The starting design is a helical minibinder of 70 residues that sits against the loops of its target, a DinB-like domain-containing protein.

Target sequence: MSFDLDNAIALLERTPASLNELLRDLPKSWTQTTEGDGSWTVYGVVGHLIHGERTDWIPRVKRILEYGESKAFDPFDREAQDRESVGKTLPQLLDEFAAVRAENIATLRALNLHGDDFEKKGTHLRLGTVTLGNLLATWATHDLTHLHQISRIMAHQLREEVGPWTAFLGVLKCNGHSE

Starting binder: SWTPAEEKEIAVIEDVLAKNAEFRKKITAYYDKGDDASLRAFAAKYLTPLQVDLLGKWLKKYGNGDPDHR

Modelled complex:
Amino acid sequence: MSFDLDNAIALLERTPASLNELLRDLPKSWTQTTEGDGSWTVYGVVGHLIHGERTDWIPRVKRILEYGESKAFDPFDREAQDRESVGKTLPQLLDEFAAVRAENIATLRALNLHGDDFEKKGTHLRLGTVTLGNLLATWATHDLTHLHQISRIMAHQLREEVGPWTAFLGVLKCNGHSE
Amino acid sequence: SWTPAEEKEIAVIEDVLAKNAEFRKKITAYYDKGDDASLRAFAAKYLTPLQVDLLGKWLKKYGNGDPDHR
């Protein structure tokens, strides 16, 4: 199975609107609560998405195209949103994410990537050798994993109120994963 | 975040991670298991004591084993 960039972009360009419609005016009881110790709020997840949008996707695409495996990706600062989101409202974060995503998609399209490009290799400091196709597929899947995380956080707030329906609600029984 | 002196040592750490698959795989495995003693002992085979300390800080900042929850 080969990677389909147009198909990935079709998803990537819809995530900002989906988050905006779901989250924008929700009360803080939905957006400022967590699913347990050490977990993020929905607000925190949106901040994380913005930091990744600025520091991961396009910079790593360009790193692979310019250097291949010879210069590893810069490591991702998983705590940056705690500093960068200070003083901003959730609507401001949602607008910022939409703006940066739109810029990134425009840049991605301007690179005119084609089938042979997706086999080009880069270096991740923890994962080792990866391909450009792996990176771009991960970009789209990363949106989905954080939509899943947002759904988990929000569903967690009603975990007791759903009563016996807990038996049927998979979102209350699953975890996010890192490897 | 890192001082200029720390950045110099971090560059060495990142170079070893980039070029040595055994180092990368074992450091990642020890970190994900929370086995700091084994991580430090193994890292000392490749890195100075200062660099081993900085690797610990680097992993804390960039290398969370499980980013979700408990």

The binder's E14, L17, R24 and W58 gather around target L125, while its D32 forms a salt bridge with target R126. On another target loop, P75 through D77, the binder rests Y62 and pairs K61 with the aspartate. All structures and binding outcomes here come from computation, and none from measurement.

## Step 1: R70Q

Does the binder's terminal arginine, which only grazes target D37, mind becoming glutamine? The modelled interaction is essentially unchanged, and the starting design remains the running best. The binder shifts and Q70 finds no stable partner, suggesting that the tip contributes little in this arrangement.

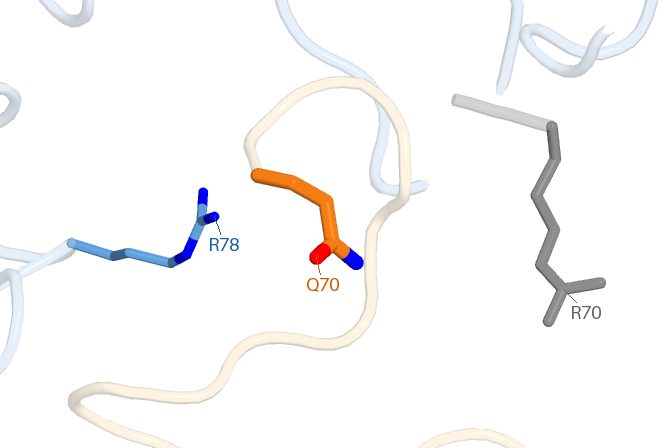
R70Q near target R78, with the old side chain gray, the new one orange and target residues blue. Each close-up shows one of several predicted models, with close polar atoms joined by dashes; the description keeps to bonds found in a majority of the models.

## Step 2: T28W/G65Y

Binder T28 just reaches target R126, and binder G65 brushes target S178 and E179. What happens when both become aromatic? The modelled interface improves greatly, and both mutations are kept.

In an altered pose, W28 lies against target R126 and hydrogen-bonds to the backbone of neighboring L125, while Y65 leans on target R78. Broad rings suit arginine's flat charged group, though neither mutation can be credited separately.

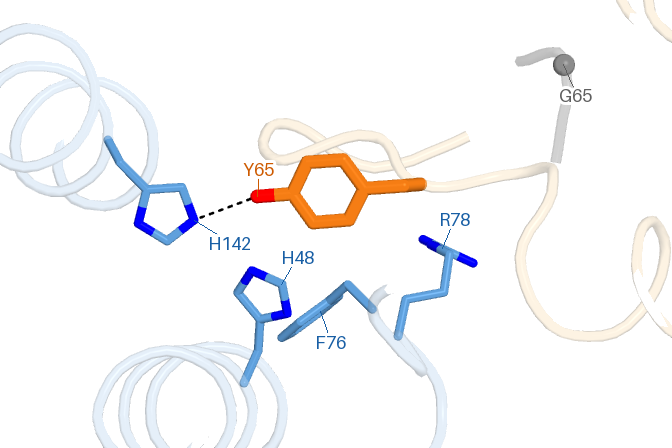
G65Y with target H48, F76, R78 and H142.

## Step 3: W28N/H69Y

What if that tryptophan, beside target L125 and R126, becomes asparagine, while binder H69, against target S39, becomes tyrosine? The pair ranks far lower and is dropped. N28 hydrogen-bonds to target R126 and its backbone, and Y69 only skims target H48, T145 and H146. The new bonds may be poor compensation for losing a large ring.

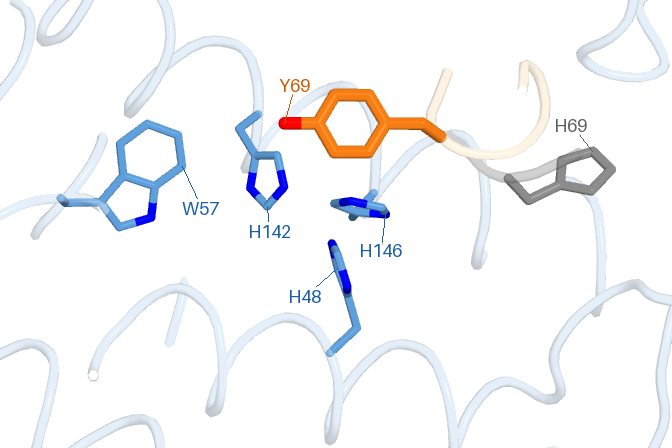
H69Y with target H48, W57, H142 and H146.

## Step 4: H69Y

How does the same replacement of the histidine beside target S39 fare with binder W28 intact? It is predicted to strengthen binding and joins the running best. Y69 settles against target H146 and Q149 and hydrogen-bonds to R152 on that helix. This design differs from the previous attempt only at position 28, which points to W28N as the cause of that fall.

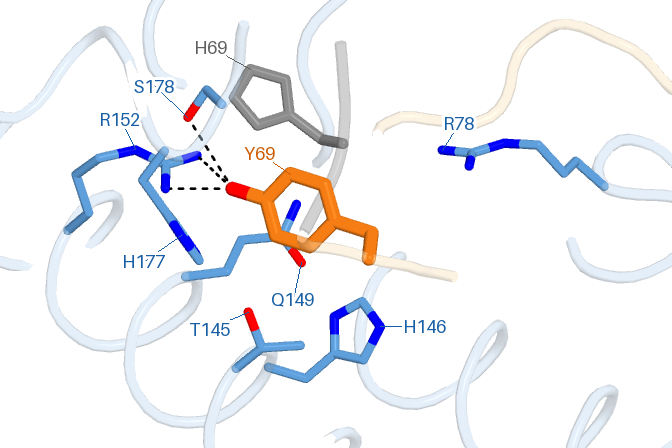
H69Y with target T145, H146, Q149 and R152.

## Step 5: R24N

Binder R24 stretches across target L125, R126 and G128. Can asparagine take its place? The modelled interaction gets much weaker, so arginine stays. N24 makes a hydrogen bond to the backbone of target L125 but is probably too short to cover the loop. Binder K61 also ends up near the like charge of target R83.

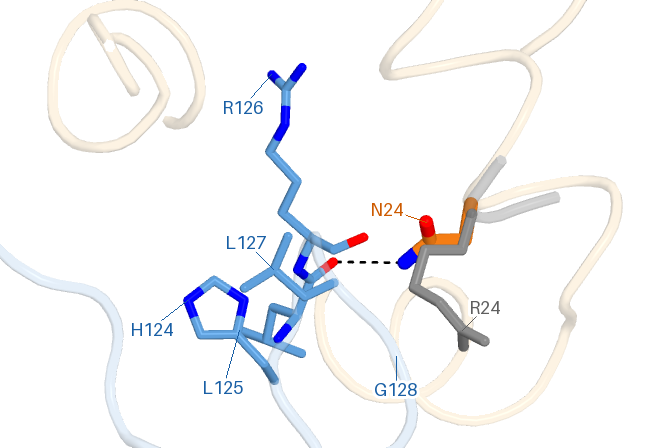
R24N beside the target loop from H124 to G128.

## Step 6: P67D

Binder P67 has no lasting contact with the target, so what does aspartate do there? The design ranks higher and becomes the running best.

D67 itself only brushes target W40 and R78, but the binder resettles. Its K61 backbone bonds to target R78 and its Y65 meets target H124 and R126, while its Y62 leaves target D77. The benefit may be indirect, with the removal of proline letting the last helix seat differently.

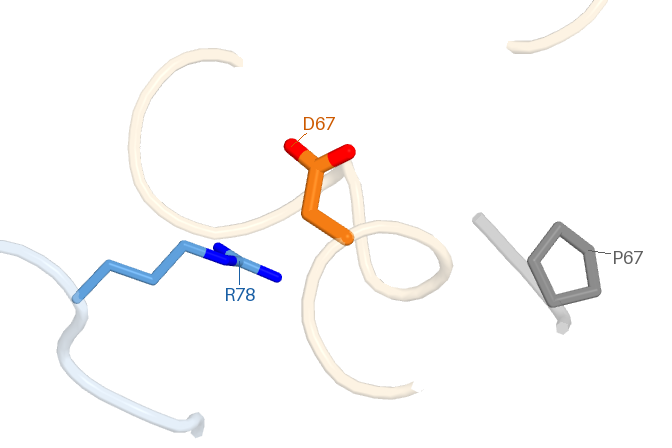
P67D near target R78.

## Step 7: R70E

The backbone of binder R70 now hydrogen-bonds to target R152. What follows from reversing this residue's charge? The modelled interface deteriorates sharply, and the mutation is discarded. E70 sits loosely by target H48 and F76, and binder K61 loses its bonds to target R78 and E79. The cost seems to spread through a changed pose.

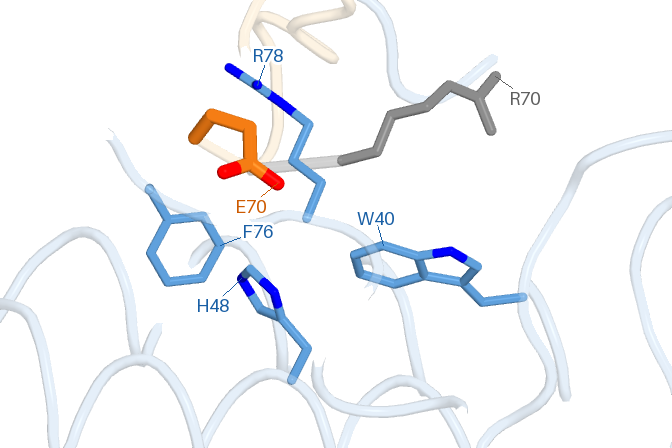
R70E with target W40, H48, F76 and R78.

## Step 8: Y65F/D68A

Binder Y65 lies against target H124 and R126, while binder D68 touches target H48 and F76 and forms a salt bridge with target R78. What does trimming both do? It is predicted to weaken binding, and neither change is kept.

F65 retains the ring's contacts, whereas A68 keeps only the backbone bonds to target H48, H142 and H146. The backbones of binder K61 and N64 also release target R78. Losing the aspartate is the likelier cause, though it is not tested alone.

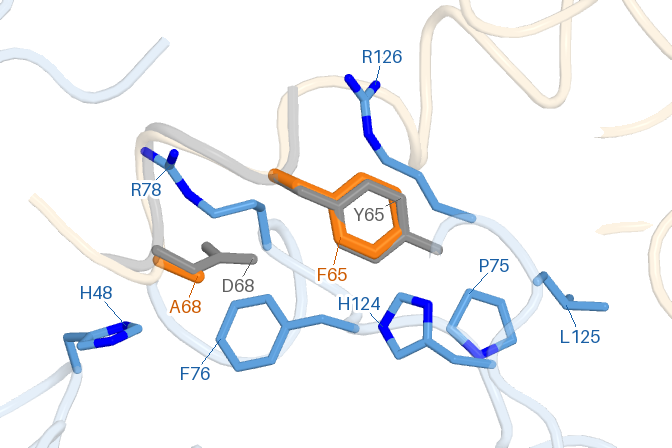
Y65F/D68A with target H48, F76, R78, H124 and R126.

## Step 9: D32R

What if binder D32, the salt-bridge partner of target R126, becomes arginine? The variant ranks lower, leaving the running best unchanged. Two positive charges now sit together, and their repulsion plausibly drives the shift that takes binder Y65 off target R126.

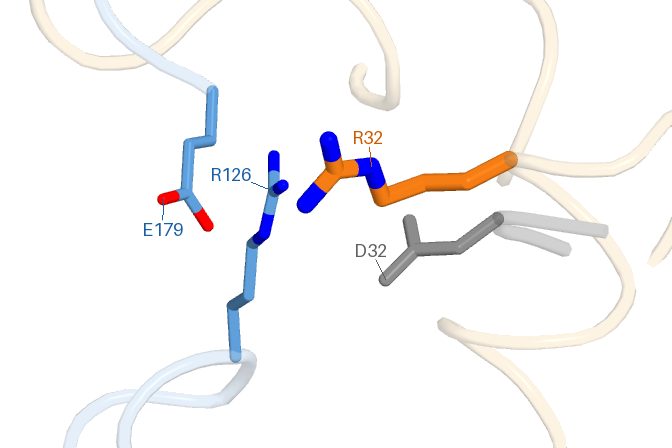
D32R with target R126 and E179.

## Step 10: Y69I

In the running best, Y69 rests on target H142 and bonds through its backbone to target T145. Will isoleucine serve? The modelled interaction gets weaker, and tyrosine is retained. I69 makes only glancing contact with target T145, H146 and H177 as the binder moves. A branched hydrophobic group apparently cannot match a flat ring against histidine.

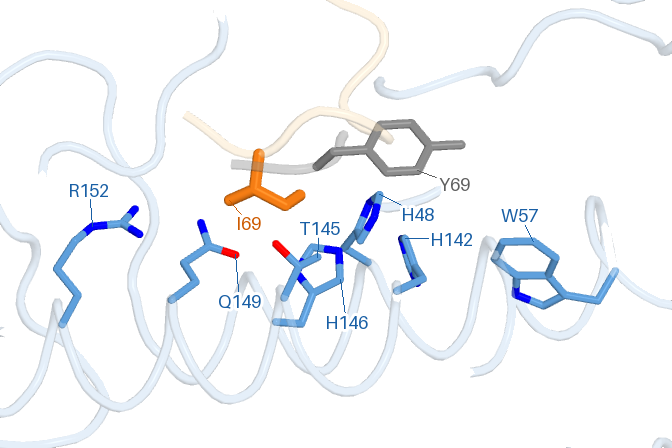
Y69I with target H142, T145, H146 and their neighbors.

## Step 11: Y65E/R70P

Suppose glutamate replaces the binder ring beside target H124 and R126, and proline replaces the arginine bonded to target R152. How does the design respond? It ranks much lower and is set aside.

E65 hardly reaches target R78 and H124, while P70 moves to target G38 and S39. Lost aromatic packing and a constrained backbone could both contribute.

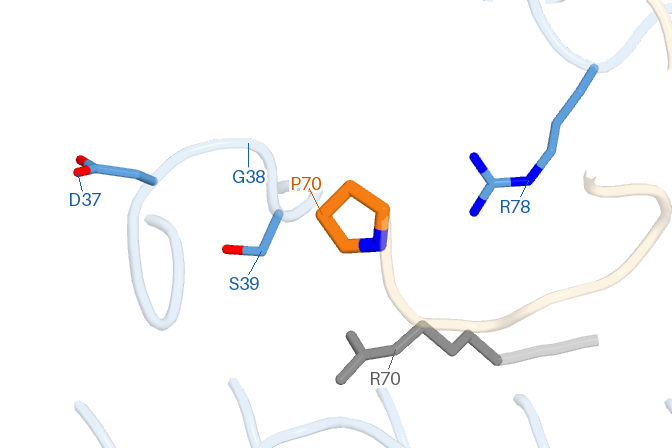
R70P with target D37, G38, S39 and R78.

## Step 12: L17V/K61N

Binder L17 now only grazes target L125, whereas binder K61 forms salt bridges with target D77 and E79 and a backbone bond to R78 between them. Can both be shortened? Predicted binding weakens greatly, so both revert.

V17 fits against target L125, but N61 merely skims target F76 and R78. A short neutral side chain cannot replace the salt bridges, making K61N the more plausible, though unproven, cause.

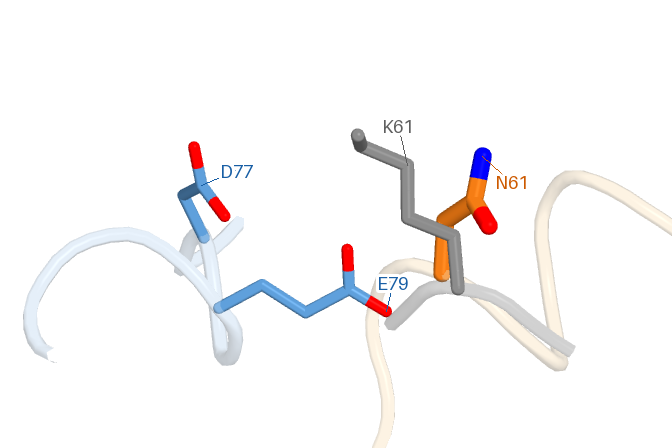
K61N with target D77 and E79.

## Step 13: Y69N

Would a small polar residue suit the place of binder Y69 by target H142 and T145? The modelled interface deteriorates, and the running best stands. N69 drifts into faint contact with target G38, S39, W40 and H177, and binder D68 lets go of target H48. As with isoleucine, the missing ring seems to unseat the last helix.

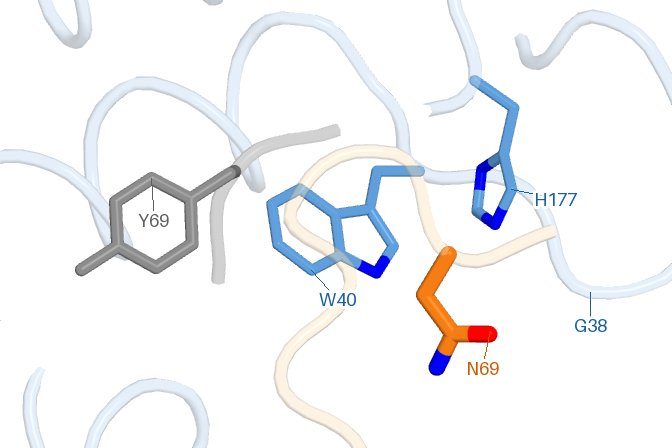
Y69N with target G38, W40 and H177.

## Step 14: G63Y

Binder G63 makes only passing contact with target R78. What does a tyrosine bring here? The design ranks far lower, and glycine stays. The ring scarcely engages target P75 and R126, while binder K61 and N64 lose their backbone bonds to target R78. Glycine may permit a turn at the end of this helix that tyrosine distorts.

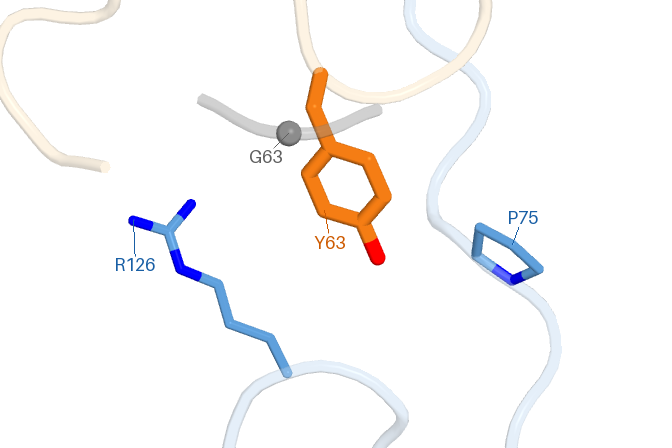
G63Y with target P75 and R126.

## Step 15: A18T/R70G

Binder A18 lightly touches target A72, T123 and L125. What comes of enlarging it while removing the side chain of binder R70, the partner of target R152? A much weaker modelled interaction results, and the pair is rejected.

T18 gains packing with target A72 and T123, but G70 only brushes target H124. A more flexible tip may outweigh the added contact, although the two effects are not separated.

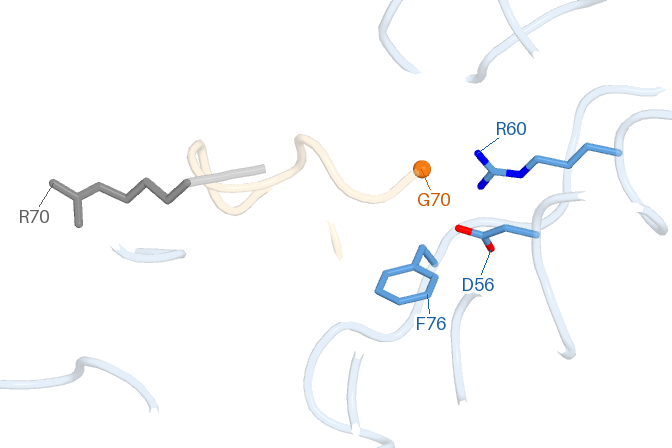
R70G with target D56, R60 and F76.

## Step 16: R70Y

Can another large residue stand in for binder R70 at target R152? Tyrosine is predicted to weaken binding and is not adopted. It lies against target W40 and Q149, but the bond to target R152 disappears, as do backbone bonds from binder K61 and D68. The new packing seems to come at the expense of the wider fit.

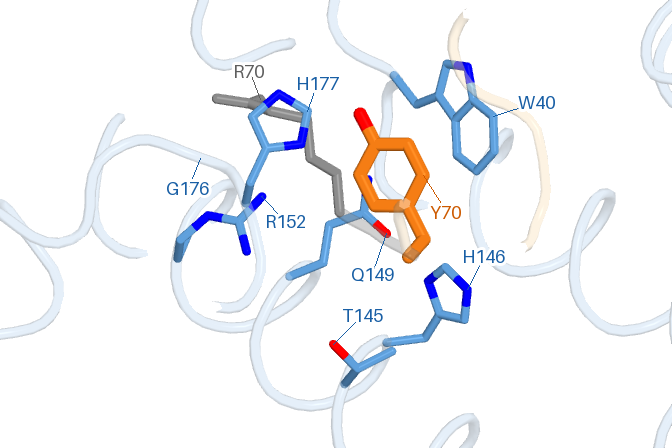
R70Y with target W40, Q149, R152 and their neighbors.

## Step 17: N64G/R70Q

Binder N64 and R70 use their backbones to bond with target R78 and R152, respectively. Do those bonds survive glycine and glutamine? The design ranks lower and is not kept. G64 preserves its bond, but Q70 strays toward target D37 and H177, and binder Y65 leaves target H124 and R126. R70Q was neutral in step 1, so either arginine matters more in the later pose or the added glycine carries a cost.

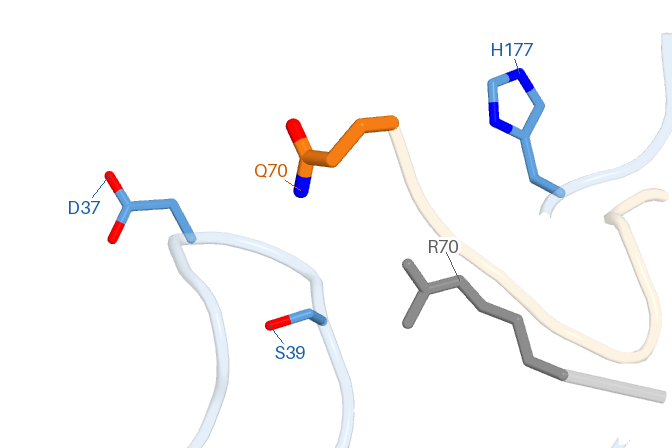
R70Q with target D37, S39 and H177.

## What this target wants

The best design overall carries T28W/G65Y/P67D/H69Y and ranks far higher than the start, with a confidently predicted interface.

Final binder: SWTPAEEKEIAVIEDVLAKNAEFRKKIWAYYDKGDDASLRAFAAKYLTPLQVDLLGKWLKKYGNYDDDYR

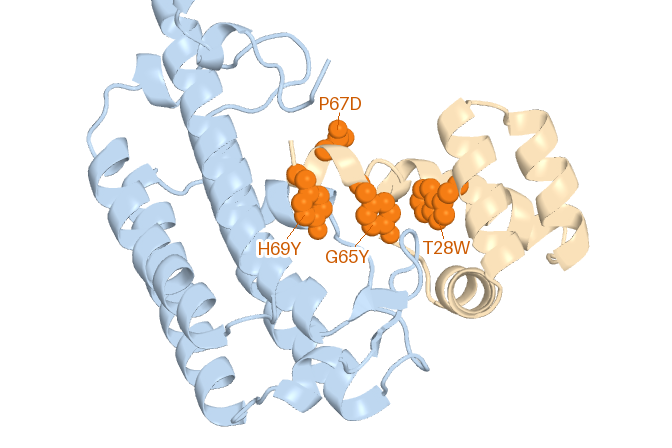
The final complex, with the target pale blue, the binder pale orange and the mutated side chains as orange spheres.

Around target L125 and R126, the predictions favor broad side chains and a complementary charge: the binder's long R24, aromatic W28 and Y65, and acidic D32. Binder E14, W58 and Y62 also line the interface but remain untested. Along target D77, R78 and E79, the favored pattern matches charges, with binder K61 meeting the acids and binder D68 the arginine.

Near the binder's end, the predictions prefer aspartate over proline at 67 and tyrosine at 69, against target H142. In this pose they also prefer arginine at 70, although its backbone contact does not explain why. They disfavor shrinking the large contact residues, facing target R126 with a positive charge at 32, and adding a bulky ring at binder G63. Many lower-ranking variants lose the backbone bond from binder K61 to target R78, so any new contact is best judged by what it displaces elsewhere.